# Designing a minibinder for RNA polymerase subunit Rpo11

The target is DNA-directed RNA polymerase subunit Rpo11 from unclassified Candidatus Micrarchaeota.

Target sequence: MKILVDEKDELQVAFENADLGIVNMVARKLVDDKDVDYAACDYTHPLEKTVVLSLKCNSPKKKLIKAVDSLEATMEELKAAVQATQ

Starting binder: SSKRERKREFKKLIKMLIKRLEPGEDLKNLLEDLAKRYEKVVDEAKSAEELEENALKAFSDFGEKVLKTHGSEKLAEIQLRVLVFHFRAMQ

A model of the two together, with the target as the first chain:
């Protein structure tokens, strides 16, 4: 993984894998944050398996941390709810 | 916080990833090797910039090794959690 842009108000990170799905889930969490100006992910090249996550907002590293934690908490709640119905 | 605490917390992250993801032996060994390399990066760093640069290099090299072994569809999740750990540590 490589940081492509590391600015006060912009972060871009490249991930070396084919799984766009998990990175896209993080981008969707970021878009739901009203203080996030822009969040998206896409492949850098049609044939390459490098996914770039792009984020524009104030304090983008803190927003990324919050989004990943929120995704983790959601998955934990779903697991607990399934176990409670058994 | 201290170098000792950083190393301990990263090792805890790697152990948690192994427990939750239940990786095959090859990916487990690569994760354990990443923890050892991170410890060296922390011990040898002379500045915050050197720590950041060398930690990111270690994470990049780990990703390349996983892809070469066809080791895991779990790679993006591991990379995200390691990156979040790194950003917290560098605050």
């Amino acid at each position: 993984m490589k940081i492509l842009v590391d600015e006060k108000d912009e972060l871009q990170v490249a991930f070396e894998n084919a799984d766009l799905g998990i990175v896209n889930m993080v981008a969707r969490k970021l878009v739901d944050d009203k203080d996030v100006d822009y969040a998206a992910c896409d492949y850098t090249h049609p044939l390459e398996k490098t996914v770039v996550l792009s984020l524009k907002c104030n304090s983008p590293k803190k927003k990324l941390i919050k989004a990943v934690d929120s995704l983790e908490a959601t998955m934990e709640e779903l697991k607990a709810a399934v176990q409670a119905t058994q | 916080s201290s170098k000792r605490e950083r190393k301990r917390e990263f090792k805890k992250l790697i152990k948690m990833l192994i427990k939750r993801l239940e990786p095959g032996e090859d990916l487990k060994n690569l994760l354990e090797d990443l923890a050892k390399r991170y410890e060296k990066v922390v011990d040898e760093a002379k500045s915050a910039e050197e720590l950041e640069e060398n930690a990111l290099k270690a994470f990049s090299d780990f990703g390349e090794k996983v892809l070469k072994t066809h080791g895991s569809e779990k790679l993006a999740e591991i990379q995200l959690r390691v990156l979040v750990f790194h950003f917290r540590a560098m605050q």

Every structure and outcome here is a computed prediction, with no affinity measured.

## The binder's helix 4

What does R81N/F87W do? Binder Arg81 forms a salt bridge with target Glu72, while Phe87 lies against target Ile3, Leu11, Lys61, Leu64 and Ile65.

Result: The pair is predicted to be tolerated, and the starting binder remains the working design. Asn81 only grazes Glu72, Trp87 keeps the old contacts except Ile65, and binder Arg20 loses its bridge to Glu76. The pocket appears able to hold a larger ring.

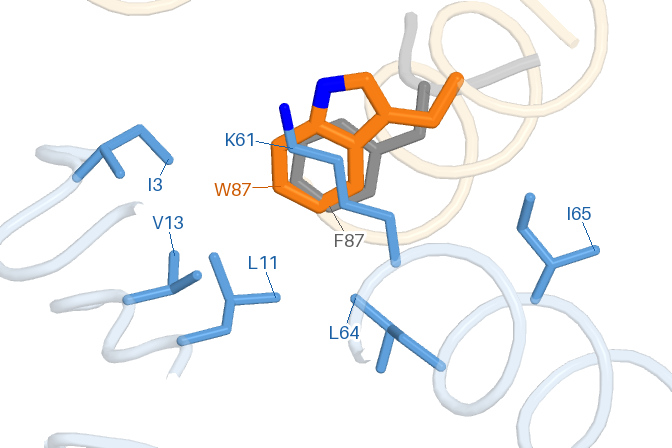
F87W beside target Ile3, Leu11, Lys61, Leu64 and Ile65, with the old side chain gray, the new one orange and target residues blue. These views use one predicted model apiece and draw its polar contacts as dashes; the discussion ignores those that don't recur across predictions.

How does R88Y fare? Binder Arg88 rests on target Ile65 and pairs with Asp69.

Result: This mutation is predicted to be strongly damaging and is dropped. Tyr88 scarcely reaches Ile65 and has no positive charge to offer Asp69, which probably explains the loss.

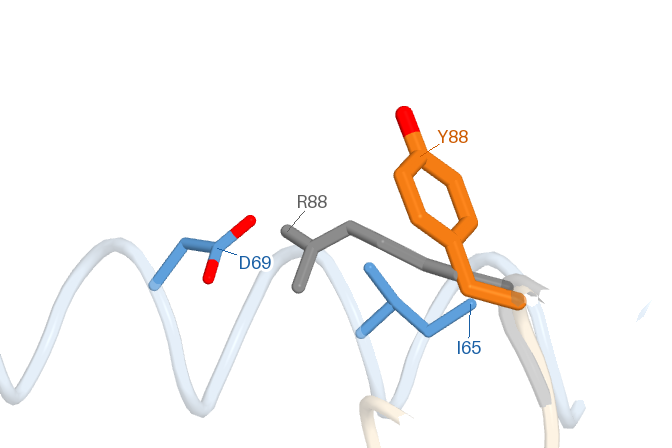
R88Y beside target Ile65 and Asp69.

What about R88K, replacing the same arginine over target Ile65 and Asp69?

Result: Lysine is predicted to be advantageous and joins the working design. It keeps both the packing and the salt bridge, while binder Arg20 and Arg81 gain packing against Glu76 and Glu72. A flexible, positive side chain seems to suit this site, though the contacts do not clearly explain lysine's lead over arginine.

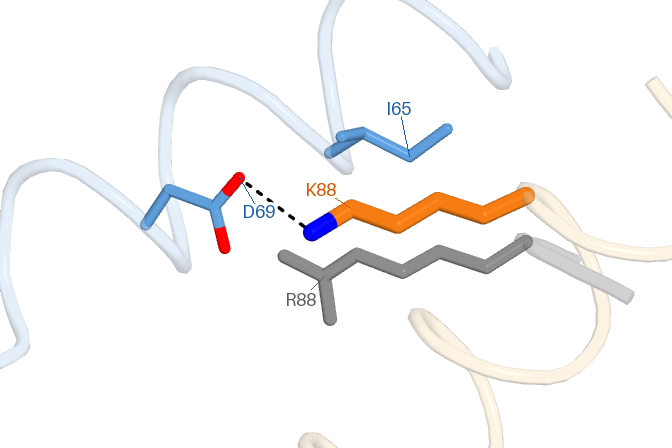
R88K beside target Ile65 and Asp69.

What follows from L80Q? Binder Leu80 nestles against target Phe15, Ile22 and Val26.

Result: The variant is predicted to be strongly damaging and is discarded. No reliable bound arrangement emerges. A likely cause is the cost of burying a polar amide among hydrophobic side chains.

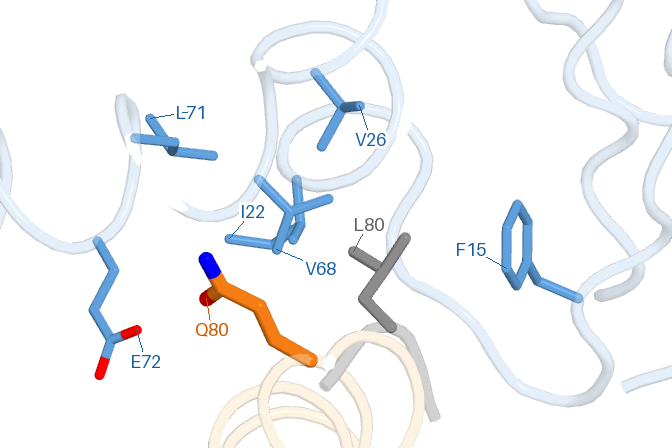
L80Q with target Phe15, Ile22, Val26 and Val68.

## Helix 1 and the target's glutamates

What happens with L21R? Binder Leu21 has no consistent contact with the target.

Result: Arginine here is predicted to be strongly damaging, so leucine stays. Arg21 bridges to target Glu76 but also approaches the positive Lys79. Binder Arg20 loses its packing on Glu76, and Leu80 its packing on Ile22. Repulsion and disturbed neighbors may outweigh the new salt bridge.

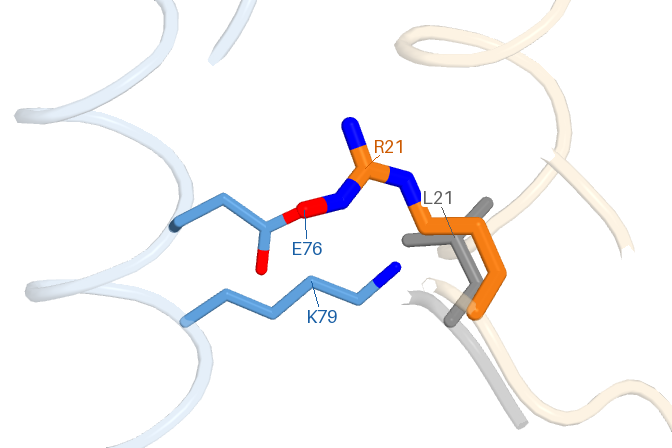
L21R near target Glu76 and Lys79.

And R20L? Binder Arg20 forms salt bridges with target Glu72 and Glu76 and also leans on Glu76.

Result: The mutation is predicted to be damaging and is not kept. Leu20 instead touches target Lys79 and hydrogen-bonds to it through the backbone, apparently a poor exchange for pairing with the glutamates.

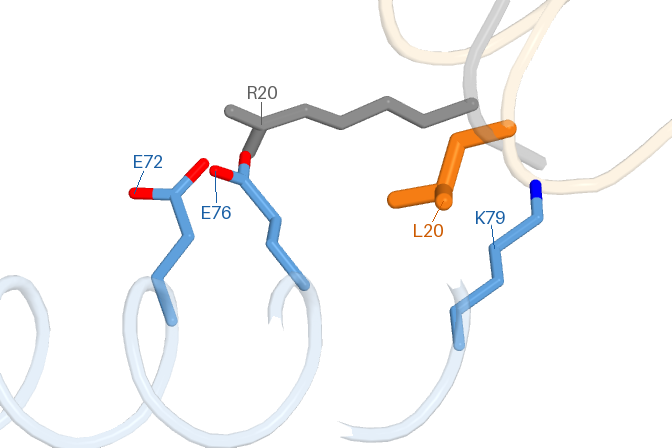
R20L near target Glu72, Glu76 and Lys79.

## The loop and the start of helix 4

How does L67N/K74I compare? Binder Leu67, in the loop, lies on target Glu16 and Asn17, while Lys74 makes no lasting target contact.

Result: Together they are predicted to be advantageous, and both are carried forward. Neither new residue steadily touches the target. Elsewhere, binder Phe59 gains a backbone hydrogen bond with target Met1, Ser60 meets Lys2, and the Gly63 backbone bonds to Asn17. The benefit may come from reseating this part of the binder, but neither mutation can be credited alone.

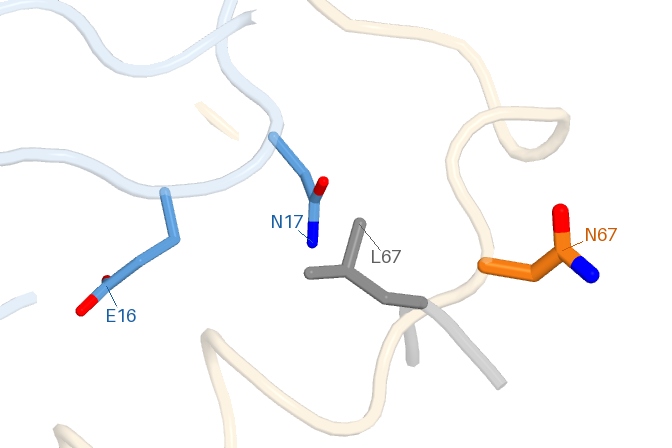
L67N near target Glu16 and Asn17.

What is the effect of S72V/L75K? Binder Ser72 contacts target Ala18 and Asp19, sharing a backbone hydrogen bond with Asp19, and Leu75 covers Asn17.

Result: This combination is predicted to be damaging and is set aside. Neither replacement holds a target contact, and binder Glu73 loses hydrogen bonds to the backbone of Gly21 and Ile22. The start of helix 4 seems to lose its close fit against the target loop.

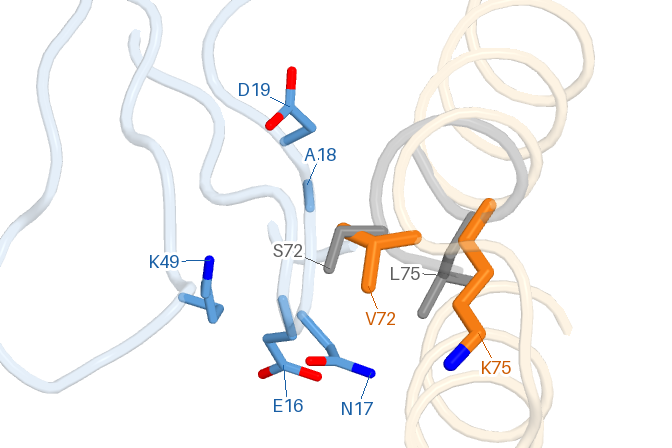
S72V/L75K near target Asn17, Ala18 and Asp19.

## The hydrophobic groove

What comes of L80M/F87I? Binder Leu80 now touches target Phe15, Ile22, Val23 and Val26, and Phe87 occupies the pocket lined by Ile3, Leu11, Lys61, Leu64 and Ile65.

Result: The pair is predicted to be strongly damaging, and neither is kept. Met80 loses Ile22, Ile87 reaches only Lys61 and Ile65, and the contacts gained with L67N/K74I disappear. Both replacements are hydrophobic, so shape is the likelier problem, though the blame cannot be divided.

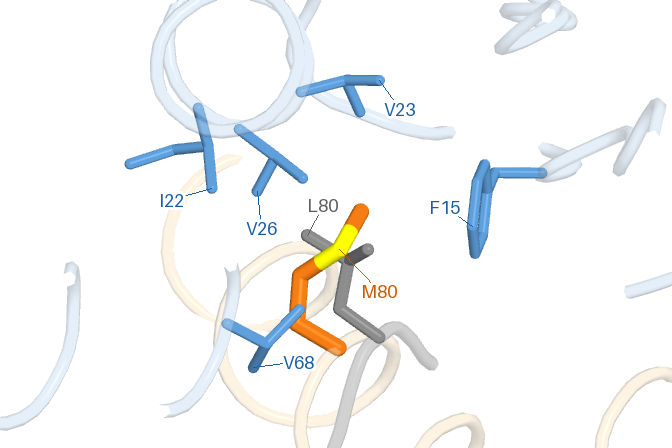
L80M with target Phe15, Ile22, Val23, Val26 and Val68.

How does L80Y fare, putting an aromatic ring where binder Leu80 meets target Phe15, Ile22, Val23 and Val26?

Result: Tyrosine is predicted to be strongly damaging, and Leu80 remains. Tyr80 extends to Val68 and Met75 and hydrogen-bonds to the backbone of Ile22 and Val23. Yet binder Phe59 loses its bond to Met1, and Ser60 and Gly63 let go of Lys2 and Asn17. The bulky ring may shift the binder, gaining local contacts at the expense of the overall fit.

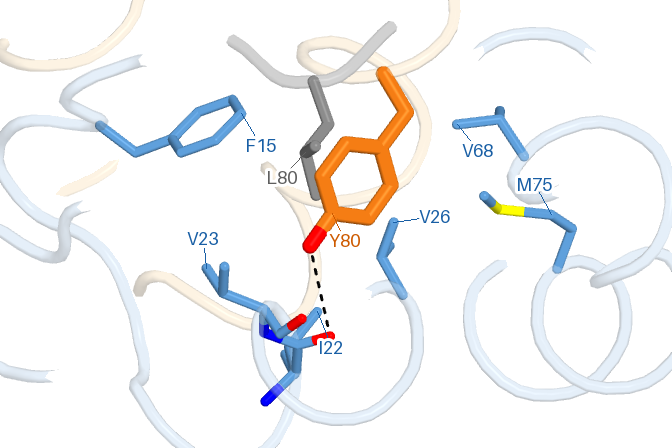
L80Y with target Phe15, Ile22, Val23, Val26, Val68 and Met75.

What does E77L/F87L bring? Binder Glu77 lies against target Ile22, and Phe87 spans the pocket from Ile3 and Leu11 to Lys61, Leu64 and Ile65.

Result: The variant is predicted to be advantageous and becomes the working design. Leu77 keeps the Ile22 contact, while Leu87 touches only Lys61 and Ile65. Binder Ala76 gains Ile22, Leu80 gains Val68 and Arg81 bridges to Asp69, although some contacts around the target loop lapse. Leucine plausibly suits Ile22 better than a charged glutamate does, and a smaller residue 87 may let the helix settle, but these effects are not separated.

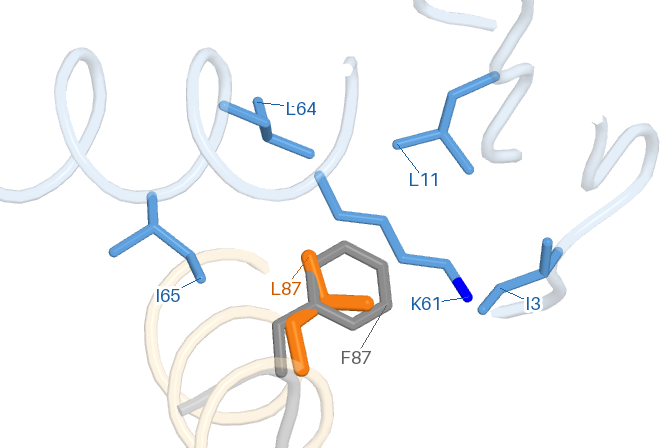
F87L with target Ile3, Leu11, Lys61, Leu64 and Ile65.

## Around the rim of the groove

What happens with K68R? Lys68, in the binder's loop, only brushes target Asn17.

Result: The exchange is predicted to be tolerated, with no gain, so lysine stays. Arg68 comes near the like-charged target Lys49 at no evident cost, perhaps because this peripheral position is open to solvent.

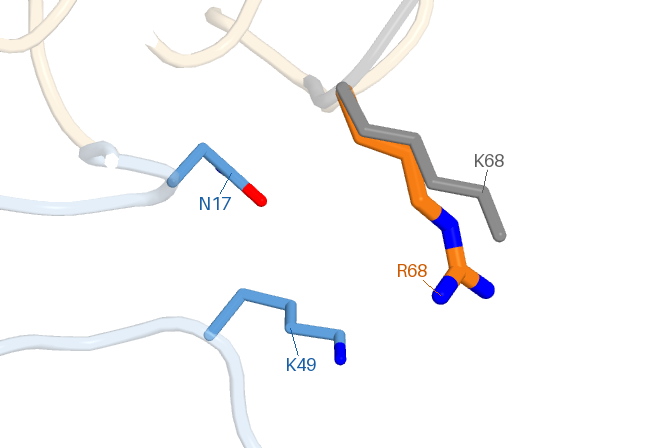
K68R near target Asn17 and Lys49.

And L56A/S72K? Binder Leu56, in helix 3, presses on target Ile3, while Ser72 sits against Asp19 and bonds to its backbone.

Result: These mutations are predicted to be strongly damaging together and are dropped. Lys72 forms a salt bridge with Asp19, but the backbone bond is gone. Ala56 leaves Ile3 and hardly reaches Met1, and binder Phe59 loses its hold on Met1. The added charge pair apparently cannot repay the lost packing and hydrogen bonding.

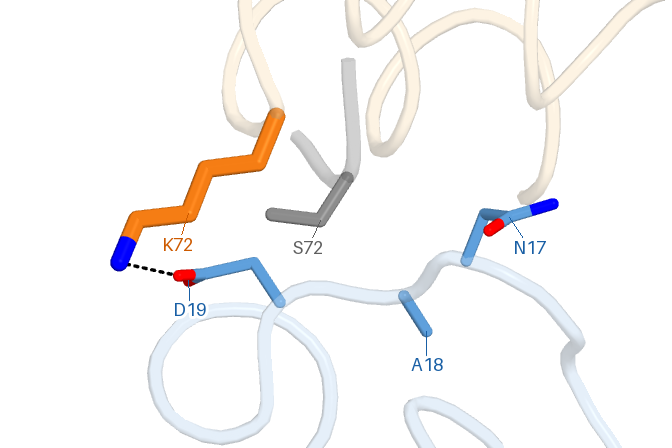
S72K near target Asn17, Ala18 and Asp19.

How does E73N/R81Y compare? Binder Glu73 touches target Ile22 and the like-charged Asp19, while Arg81 bridges to Asp69 and Glu72.

Result: The combination is predicted to be damaging and is not adopted. Asn73 removes the repulsion and adds contact with Val82. Tyr81 trades the salt bridges for packing on Val68 and Met75, and binder Arg20 loses its bridge to Glu76. Lost charge pairing or the ring's bulk could contribute, but the Asn73 change may also be responsible.

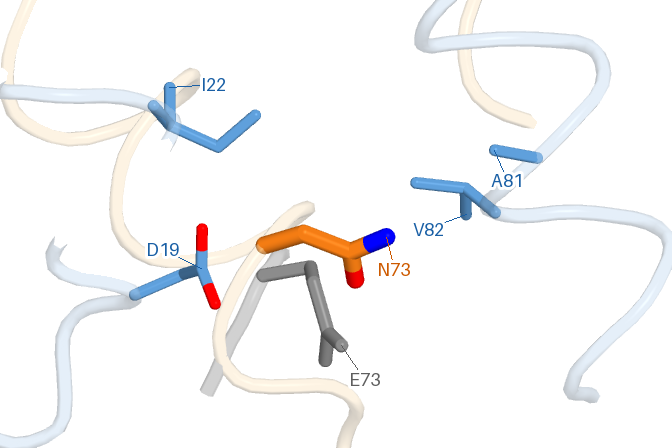
E73N with target Asp19, Ile22, Ala81 and Val82.

What about K68Q/R81A? Binder Lys68 skims target Asn17, and Arg81 pairs with Asp69 and Glu72.

Result: This variant is predicted to be tolerated, leaving the working design unchanged. Gln68 hydrogen-bonds to Asn17 and touches Lys49, while Ala81 has no steady target contact and binder Arg20 loses its bridge to Glu72. As with R81N/F87W, Arg81 appears dispensable, although the accompanying mutation could be compensating.

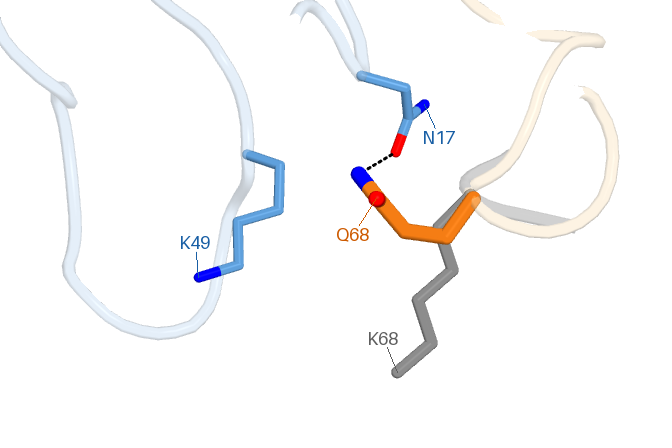
K68Q near target Asn17 and Lys49.

What is the effect of L87V? Binder Leu87 rests on target Lys61 and Ile65.

Result: Valine is predicted to be damaging, so leucine is retained. Val87 touches the same residues, but binder Phe59 loses its bond to Met1, Ser60 leaves Lys2, and helix 1 trades the bridge from Arg20 to Glu76 for contacts with Met75, Leu78 and Lys79. A side chain branched next to the backbone may seat the helix less well, which would also fit the outcome of L80M/F87I.

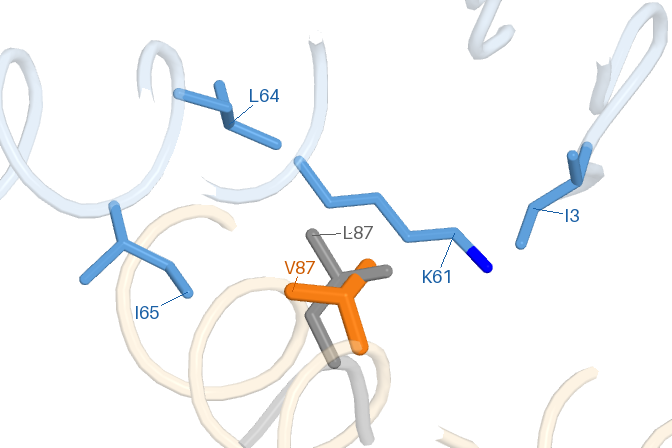
L87V with target Ile3, Lys61, Leu64 and Ile65.

## The whole interface

The best design carries L67N/K74I/E77L/F87L/R88K. It is predicted to be a large improvement on the start, and its interface is modelled with confidence.

Final binder: SSKRERKREFKKLIKMLIKRLEPGEDLKNLLEDLAKRYEKVVDEAKSAEELEENALKAFSDFGEKVNKTHGSEILALIQLRVLVFHLKAMQ

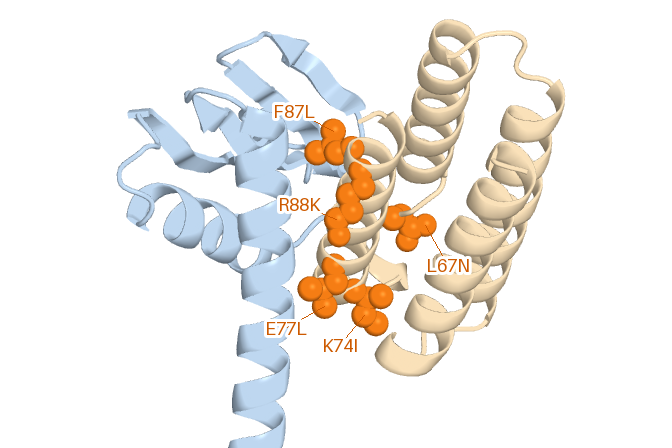
The final complex, with the target pale blue, the binder pale orange and side chains that differ from the start as orange spheres.

The predictions favor a hydrophobic face on helix 4, centered on binder Leu80 against target Phe15, Val26 and Val68. Glutamine and tyrosine fare badly there, as does methionine alongside F87I. Binder Leu83 and Val84, never varied, extend this face, and Ala76 and Leu77 cover target Ile22. Position 87 accommodates leucine or an aromatic ring against target Lys61 and Ile65, while variants with valine or isoleucine fall behind.

Beside this core, the predictions favor positive side chains at binder position 20, facing target Glu72 and Glu76, and at 88, preferably lysine, facing Asp69. Positions 68 and 81 appear more forgiving.

At the rim, the favored designs keep binder Ser72 and Leu75 against the target loop, Leu56 on target Ile3, and helix 3 bonded to the backbone of Met1. The models argue against polar or bulky residues at binder position 80, arginine at 21 near target Lys79, and new salt bridges that come at the cost of existing packing or backbone hydrogen bonds.